# A nanobody against ribonuclease H, edit by edit

The target, ribonuclease H: MTEIVEIFTDGACRGNPGPGGWGALLCYQGREKTLSGAESKTTNNRMELMAAIRALETLKRPCRVHLTTDSQYLRQGITCWLSNWKRRGWKTANRQPVKNIDLWQRLDQVAAQHRIEWFWVRGHEGHPGNERADALARSAITNGEEK

The starting nanobody: QVQLQESGGGLVQAGGSLRLSCAASERTDSIYAMGWFRQGPGKEREFAAAITQGGSFKYYADSVKGRFTISRDNDKNTVYLQMNSLKPDDTAVYYCAALRGLSGGEYPRPGGYDYWGQGTQVTVSS

Folding the sequences together gives this model.
Amino acid sequence: MTEIVEIFTDGACRGNPGPGGWGALLCYQGREKTLSGAESKTTNNRMELMAAIRALETLKRPCRVHLTTDSQYLRQGITCWLSNWKRRGWKTANRQPVKNIDLWQRLDQVAAQHRIEWFWVRGHEGHPGNERADALARSAITNGEEK
Amino acid sequence: QVQLQESGGGLVQAGGSLRLSCAASERTDSIYAMGWFRQGPGKEREFAAAITQGGSFKYYADSVKGRFTISRDNDKNTVYLQMNSLKPDDTAVYYCAALRGLSGGEYPRPGGYDYWGQGTQVTVSS
């Protein structure tokens, strides 16, 4: 298994909450696949989670994955919060339910099926894969509104 | 620790071609991209080209677009820079570098790269 699936994800939302969209670009062995979706009332953080979840769920077998996102919310969750939440039965330090727990649990499950390296970039800094994912997310909102 | 070893430099006449190679001592999951910088006589080190670890995206400085092609062979942990239509202004020491994504580095800036080769000299005569 010498090849890497390169995945780029982004979420967008007009308001918090408001109309939102998510986008993902998957690249493997010179081929591309795009995914996107929209929700009429959601948040940016939920769309960031959905993009990563749906991209990973489309993989049909365990893969070696490089996943790139500009989401600091995902970064904090993956690198800091997730292990503590799992240890504490999915409660915050104040014993409140984890925000967006439905999506975090879904992400944790699908991510465990793969060997994932996460890459954290700043948005709109000349990363063509990230910019394409952003465009997919924004277009999903617009397409949903014009239907 | 990743060690980078460049090869393929040399002397070539203007209009000619060279292919640089950069072998990495091991593949590491933490590398986002590998690329090439160059430093000409009396000049600052500048970006030339970069390629993502999976090979899906390639980036070029404007000064080399259309003449240089970056590629990689994952089986050999090697990145290549094919340099065509060389000009005297392309004379430089060419450095291979590896960019980690954890620091938020930028592919055109040398400050974001954590691993560097020793460099290989390319000299283009008129």
């Amino acid at each position: 298994m010498t090849e890497i699936v390169e995945i780029f994800t982004d979420g967008a939302c007009r308001g918090n909450p408001g109309p939102g969209g998510w986008g993902a670009l998957l690249c493997y062995q010179g081929r591309e696949k795009t995914l996107s979706g929209a929700e009429s009332k959601t948040t940016n953080n939920r769309m960031e989670l959905m993009a990563a979840i749906r991209a990973l769920e489309t993989l049909k077998r365990p893969c070696r994955v490089h996943l790139t996102t500009d989401s600091q919310y995902l970064r904090q969750g993956i690198t800091c919060w997730l292990s503590n939440w799992k240890r504490r039965g999915w409660k915050t330090a104040n014993r409140q339910p984890v925000k967006n727990i439905d999506l975090w649990q879904r992400l944790d499950q699908v991510a465990a099926q793969h060997r994932i390296e996460w890459f954290w970039v700043r948005g709109h800094e000349g990363h063509p894969g990230n910019e394409r994912a952003d465009a997919l997310a924004r277009s999903a909102i617009t397409n949903g509104e014009e239907k | 620790q990743v060690q980078l070893q460049e090869s393929g430099g040399g002397l070539v006449q203007a209009g000619g071609s060279l292919r640089l190679s950069c072998a990495a001592s091991e593949r590491t999951d933490s590398i986002y991209a590998m690329g090439w910088f160059r430093q000409g006589p009396g000049k600052e080190r500048e970006f030339a080209a970069a390629i993502t670890q999976g090979g899906s995206f390639k980036y070029y400085a404007d000064s080399v677009k259309g003449r240089f092609t970056i590629s990689r062979d994952n089986d050999k942990n090697t990145v290549y820079l094919q340099m065509n239509s060389l000009k005297p202004d392309d004379t430089a020491v060419y450095y291979c570098a590896a960019l980690r994504g954890l620091s938020g580095g930028e592919y055109p800036r040398p400050g974001g790269y954590d691993y560097w080769g020793q460099g290989t000299q390319v000299t283009v005569s008129s």

The site is a face of beta strands carrying the target's E6, F8, R64, H66 and F119, bordered by a loop and helix around H127 and P128. The nanobody's CDR1 lies near R64 and F119, its CDR2 surrounds E6, and its CDR3 reaches R75 and G126. Numbering runs sequentially along each chain, not by an antibody scheme.

Nothing here is measured at the bench: the structures and all effects on binding are computed predictions. We build each variant on the best design so far, the template, and compare it with that template.

## CDR1 and the strand face

We begin with R27E in CDR1, and predicted binding is essentially unchanged. The binder's R27 sits near the target's R64, positive beside positive. A glutamate might attract R64, but E27 finds no lasting partner, while the binder's Y107 picks up contact with the target's H127. Reversing a charge apparently buys little here, and the template stays.

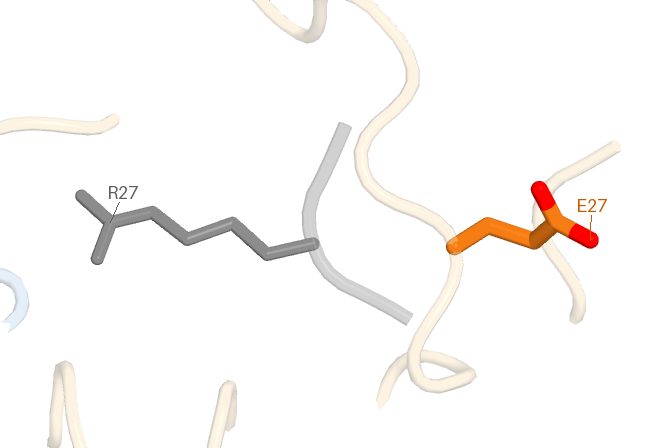
R27E, with the old binder laid onto the new pose and no target residue near enough to draw; close-ups show old side chains in gray, new ones in orange and target residues in blue. These views use one predicted model apiece and draw its polar contacts as dashes; only those that persist from model to model count as bonds in the text.

Next come S30F, S56A and G111S, one in each CDR, and predicted binding is stronger. The binder's S56 hydrogen-bonds to the target's E6 through both side chain and backbone. A56 gives up the hydroxyl, keeps the backbone bond, and rests against E6 as well as the target's C27. F30 only grazes the target's E117 and F119, as serine did, and position 111 stays out of contact. We cannot credit any one edit, and all three enter the template.

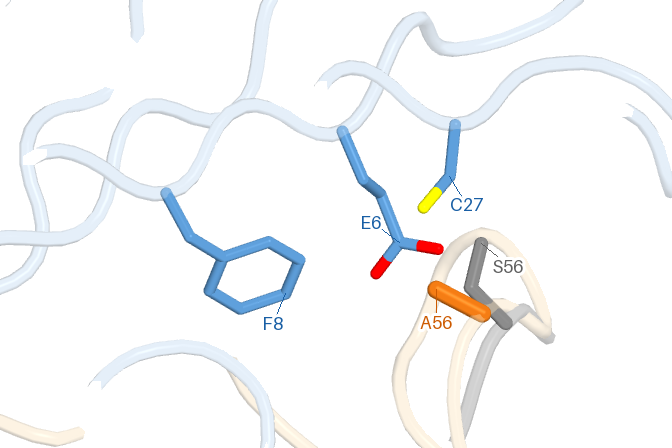
S56A beside the target's E6, F8 and C27.

## CDR2 around the target's E6

With T52I, predicted binding is far weaker. The binder's T52 hydrogen-bonds to the target's E6, and with isoleucine there is no reliable model of the complex. Both side chains branch at the beta carbon, but isoleucine is larger and has no hydroxyl, so it probably deprives the carboxylate of a partner and may crowd it. We keep threonine.

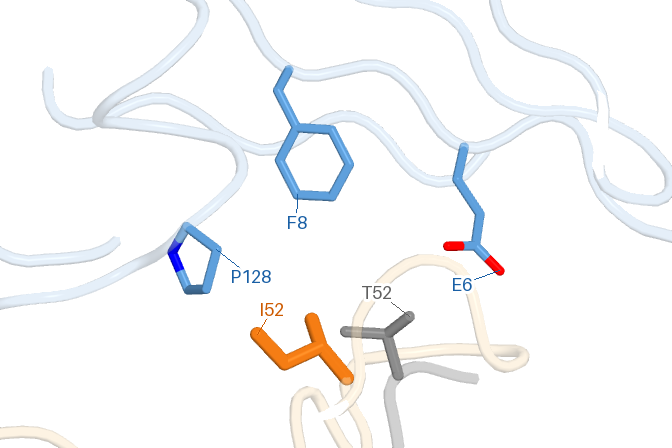
T52I with the target's E6, F8 and P128.

G55D, in the same loop, is predicted to be severely damaging. The backbone of the binder's G55 bonds to the target's E6, whereas the aspartate variant yields no trustworthy binding arrangement. A plausible reading is that a second negative charge repels E6, and the turn may also need glycine's flexibility. The edit is dropped.

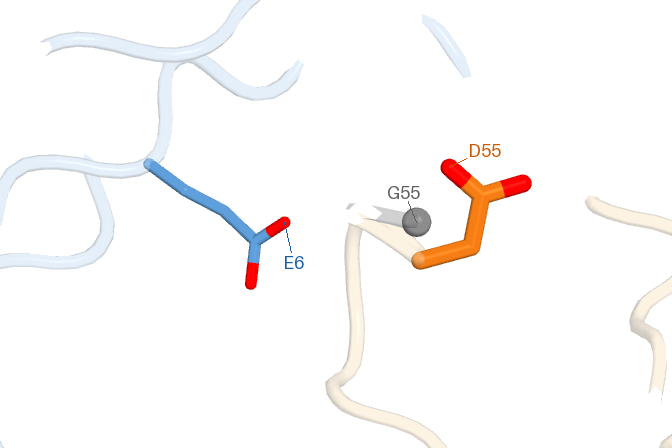
G55D next to the target's E6.

The variant with R27L, G54L and S103T is predicted to bind much more weakly. In the template, the binder's R27 now lies near the target's positive R115, G54 makes a backbone bond to E6, and S103 brushes R122. The variant's placement is too uncertain to give new contacts. A bulky leucine in the turn around E6 is a natural suspect, but it is not isolated, and we take none of these edits.

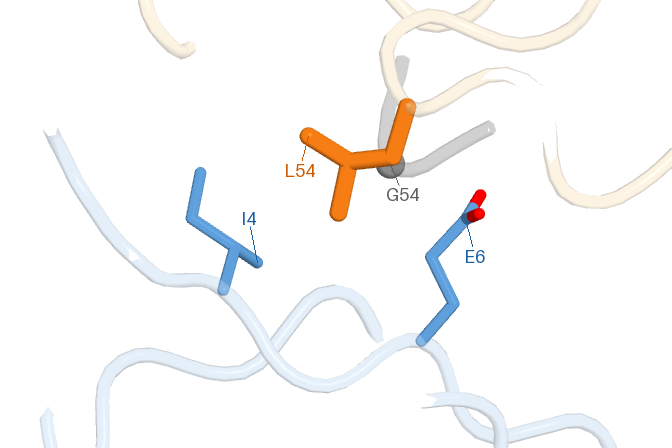
G54L with the target's I4 and E6.

Now we combine Q53M, F57Q and Y59F in CDR2, and predicted binding is far weaker. The binder's Q53 lies against the target's I4 and H66, while M53 only skims I4. F57 covers the target's F8, L25, P128 and G129; Q57 retains F8 and P128, loses L25 and hydrogen-bonds to the backbone of G129. F59 meets P128 as tyrosine did. Lost packing at 53, or a polar amide on a nonpolar patch, could explain the result. The template stands.

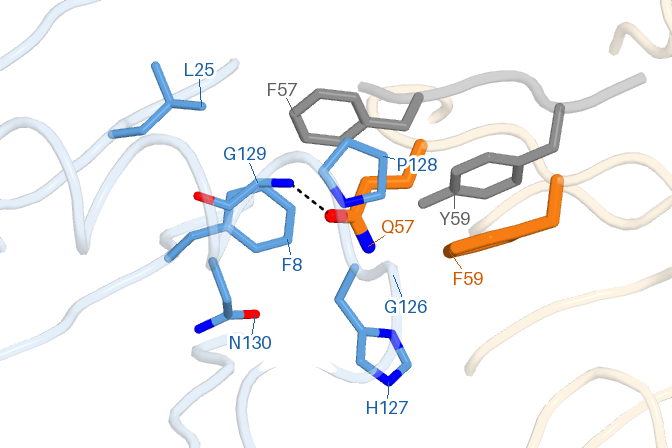
F57Q and Y59F with the target's F8, L25 and G126 through N130.

## CDR3 and the patch from F8 to H127

G105I, in CDR3, is predicted to be advantageous. The binder's glycine hardly reaches the target's E125 and H127, but isoleucine settles against V121 and H127, plausibly burying nonpolar surface that glycine leaves uncovered.

Other contacts shift too. The binder's L102 gains a backbone bond to the target's R75. The binder's D29 loses a salt bridge to the target's R115, and like-charge pairings disappear between binder R27 and target R115 and between binder D75 and target E3. I105 joins the template.

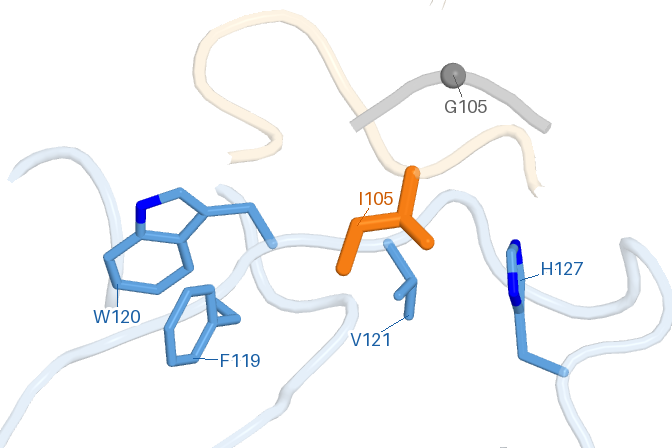
G105I with the target's F119, W120, V121 and H127, the old binder laid onto the new pose.

Put G55D, F57L and R100Y together, and predicted binding is much weaker. In the template, the binder's G55 bonds to the target's E6, F57 covers the patch around F8, and R100 just reaches F119. No dependable complex emerges for the variant. G55D does this on its own, so we learn little about the other edits, and all are set aside.

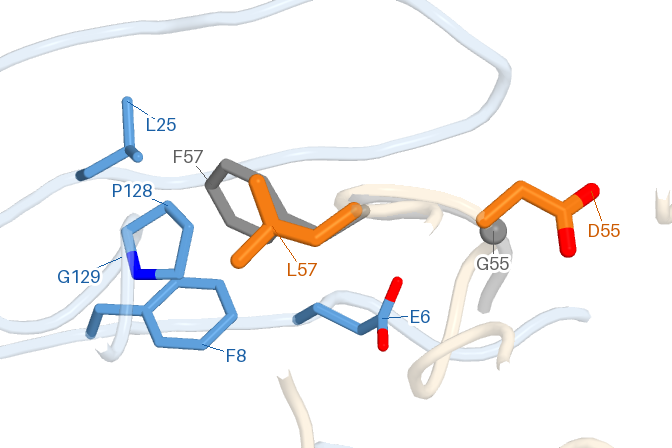
F57L and G55D with the target's E6, F8, L25, P128 and G129, the variant laid onto the earlier design's pose.

With F57V, the nanobody is predicted to bind more tightly. Valine keeps the phenylalanine's contacts with the target's F8 and P128 but gives up L25 and G129. Meanwhile the binder's Y59 gains packing and a hydrogen bond with the target's H127. Perhaps the smaller side chain lets this edge seat better. That would have to outweigh losing the bond from binder L102 to target R75, and binder D75 again approaching target E3. We carry V57 forward.

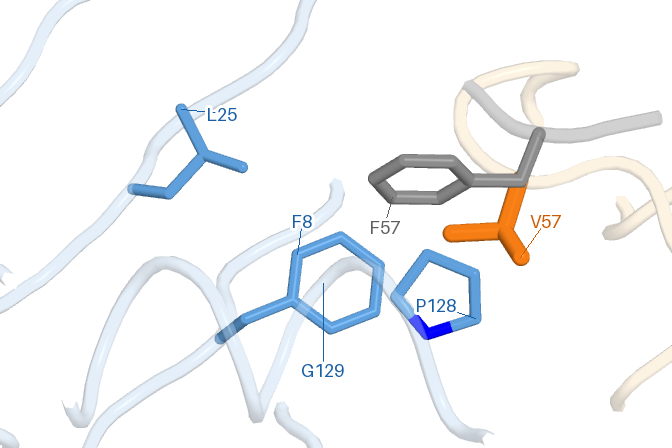
F57V with the target's F8, L25, P128 and G129.

## The CDR2 turn and outer CDR3

The combination of G55S, P108L and R109L is predicted to be badly damaging. The binder's S55 keeps glycine's backbone bond to the target's E6, and positions 108 and 109 make no regular contact before or after. The losses lie elsewhere: the binder's Y59 stops packing against the target's H127, and I105 leaves the target's F119, which it touches in this template. That suggests an indirect shift in the loops. We keep the template.

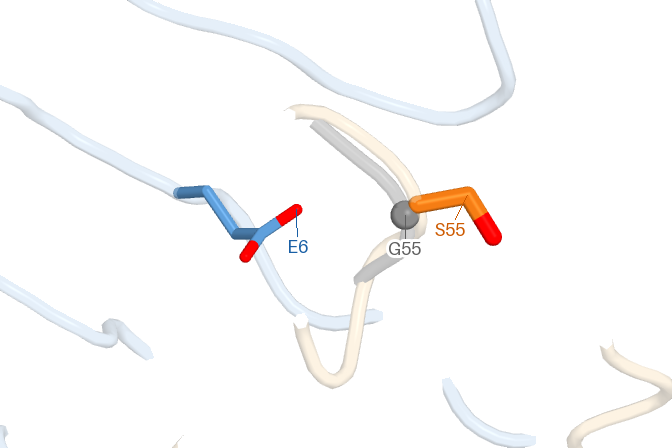
G55S, from the variant with P108L and R109L, beside the target's E6.

Take G55S alone, and predicted binding is weaker, though less drastically. The backbone bond to the target's E6 survives, but the binder's Y59 loses both its packing and its hydrogen bond with the target's H127. Serine may nudge CDR2 in this setting, with the cost appearing further along the loop. Glycine stays.

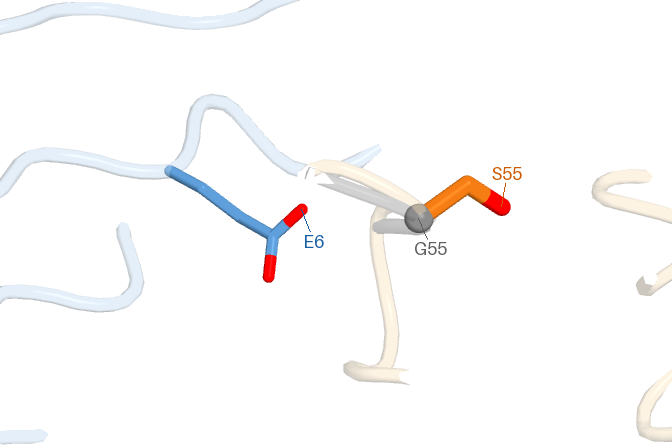
G55S as a single edit, with the target's E6.

G112A is predicted to be tolerated, with no real change. Neither glycine nor alanine at this CDR3 position holds a contact with the target, so the added methyl seems to have little to do. We leave it out.

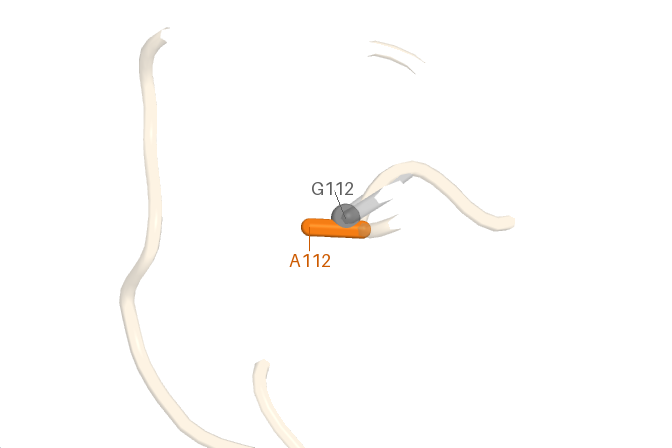
G112A, with no target residue close enough to draw.

When G55S comes with P108L and G112A, predicted binding is about level with the template. The binder's S55 still bonds to the target's E6, L108 and A112 stay off the target, and binder D75 no longer sits near target E3. This time Y59 keeps its contacts. The cost of serine evidently depends on its company, in a way the contacts do not fully explain. The template is unchanged.

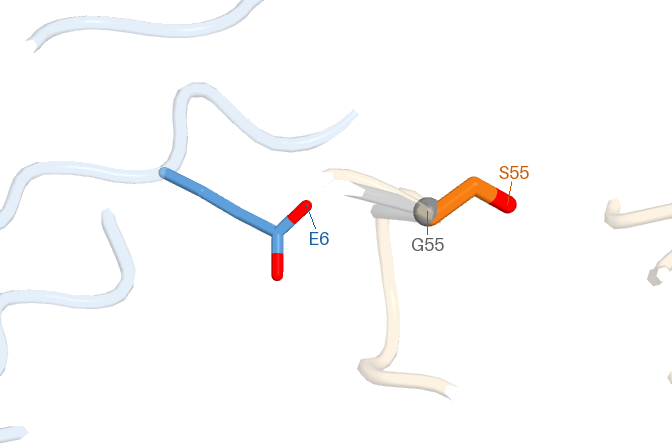
G55S, from the variant with P108L and G112A, beside the target's E6.

R109L alone leaves predicted binding about where it was. Neither side chain engages the target, which may be why swapping a charge for a hydrophobic group matters so little. We retain arginine.

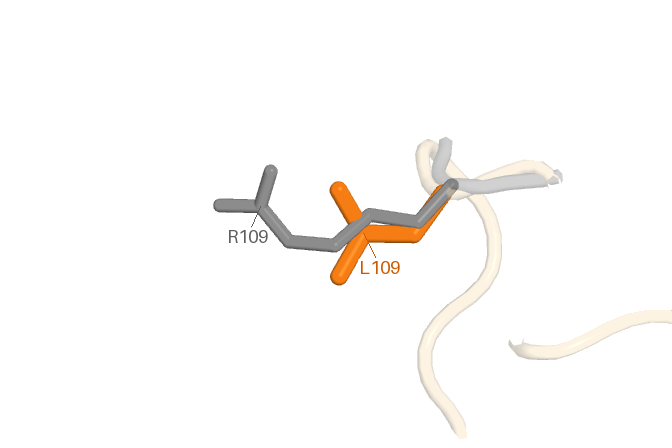
R109L, with no target residue in drawing range.

## CDR1 at the target's R64, and CDR3

For D29T, predicted binding is weaker. The binder's D29 lies against the target's R64, forms a salt bridge with it, and makes a backbone bond to H66. Threonine preserves the packing and the backbone bond but, being neutral, cannot keep the bridge, a likely source of the loss.

The binder's Y59 also lets go of the target's H127, and I105 of F119. New contacts, from binder Y32 to target T68 and from I105 to H127 by a backbone bond, apparently do not compensate. Aspartate stays.

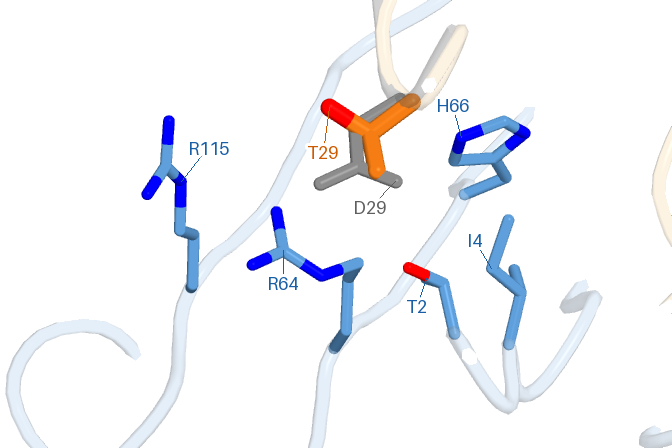
D29T with the target's T2, I4, R64, H66 and R115.

P108L by itself is predicted to be neutral. The position stays clear of the target, although the binder's L102 regains its backbone bond to the target's R75. We keep proline. Notice that P108L and R109L each look harmless alone, yet together with G55S they are predicted to cost more than G55S does: effects need not add up.

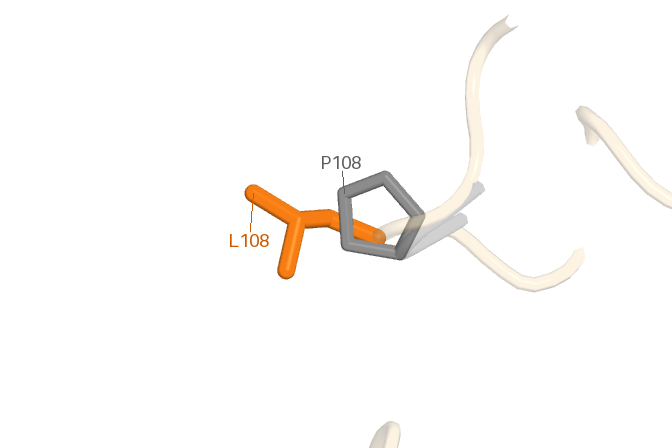
P108L, with no target residue near enough to be shown.

The variant carrying D29S, S103N and I105G is predicted to bind far more weakly. The binder's S29 keeps the backbone bond to the target's H66 but loses both packing and salt bridge with R64. Position 103 trades a glancing contact with the target's R75 for one with R122. In the template, I105 lies on the target's F119, V121 and H127 and bonds backbone to backbone with W120; glycine merely brushes E125 and H127. The single edits at 29 and 105 suggest both losses matter, though we cannot apportion them. The template stays.

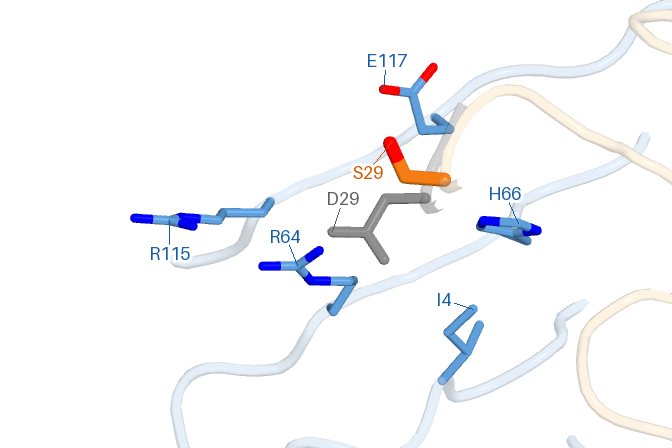
D29S with the target's I4, R64, H66, R115 and E117.

## What the target asks of a binder

The best design carries S30F, S56A, F57V, G105I and G111S. Its interface is modelled with confidence, and its predicted binding is far stronger than that of the starting nanobody.

Its sequence: QVQLQESGGGLVQAGGSLRLSCAASERTDFIYAMGWFRQGPGKEREFAAAITQGGAVKYYADSVKGRFTISRDNDKNTVYLQMNSLKPDDTAVYYCAALRGLSGIEYPRPSGYDYWGQGTQVTVSS

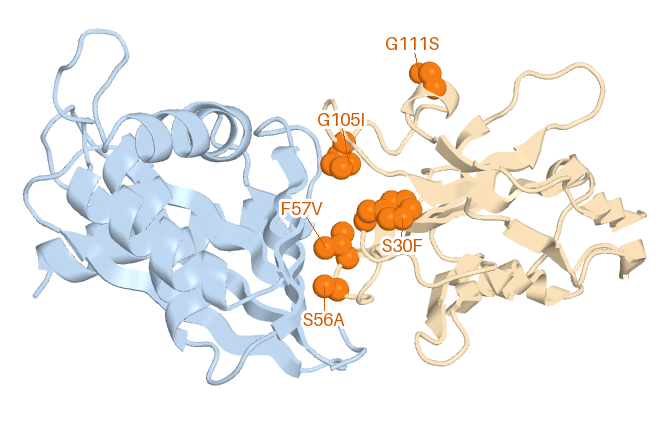
The final complex, with the target in pale blue, the binder in pale orange and side chains that differ from the start as orange spheres.

The predictions favor a compact CDR2 turn around the target's E6, with the binder's T52 supplying a hydroxyl and G54, G55 and A56 supplying backbone hydrogen bonds. Glycine is the safest choice at 55, where serine is tolerated only in one combination. The case for glycine at 54 and alanine at 56 rests on grouped edits.

On either side, they favor nonpolar side chains that fit: valine over phenylalanine at the binder's 57, against the target's F8 and P128, and isoleucine over glycine at 105, against F119, V121 and H127. The binder's Y59 supports the target's H127 and P128, and Q53 covers I4 and H66, though neither is tested alone. At the binder's 29, they favor a negative charge paired with the target's R64.

Single edits at the binder's 27, 108, 109 and 112 offer no predicted gain. The changes to avoid, according to the predictions, are replacing the hydroxyl at 52 with nonpolar bulk, placing an acid beside the target's E6, neutralizing 29 and stripping the side chain from 105.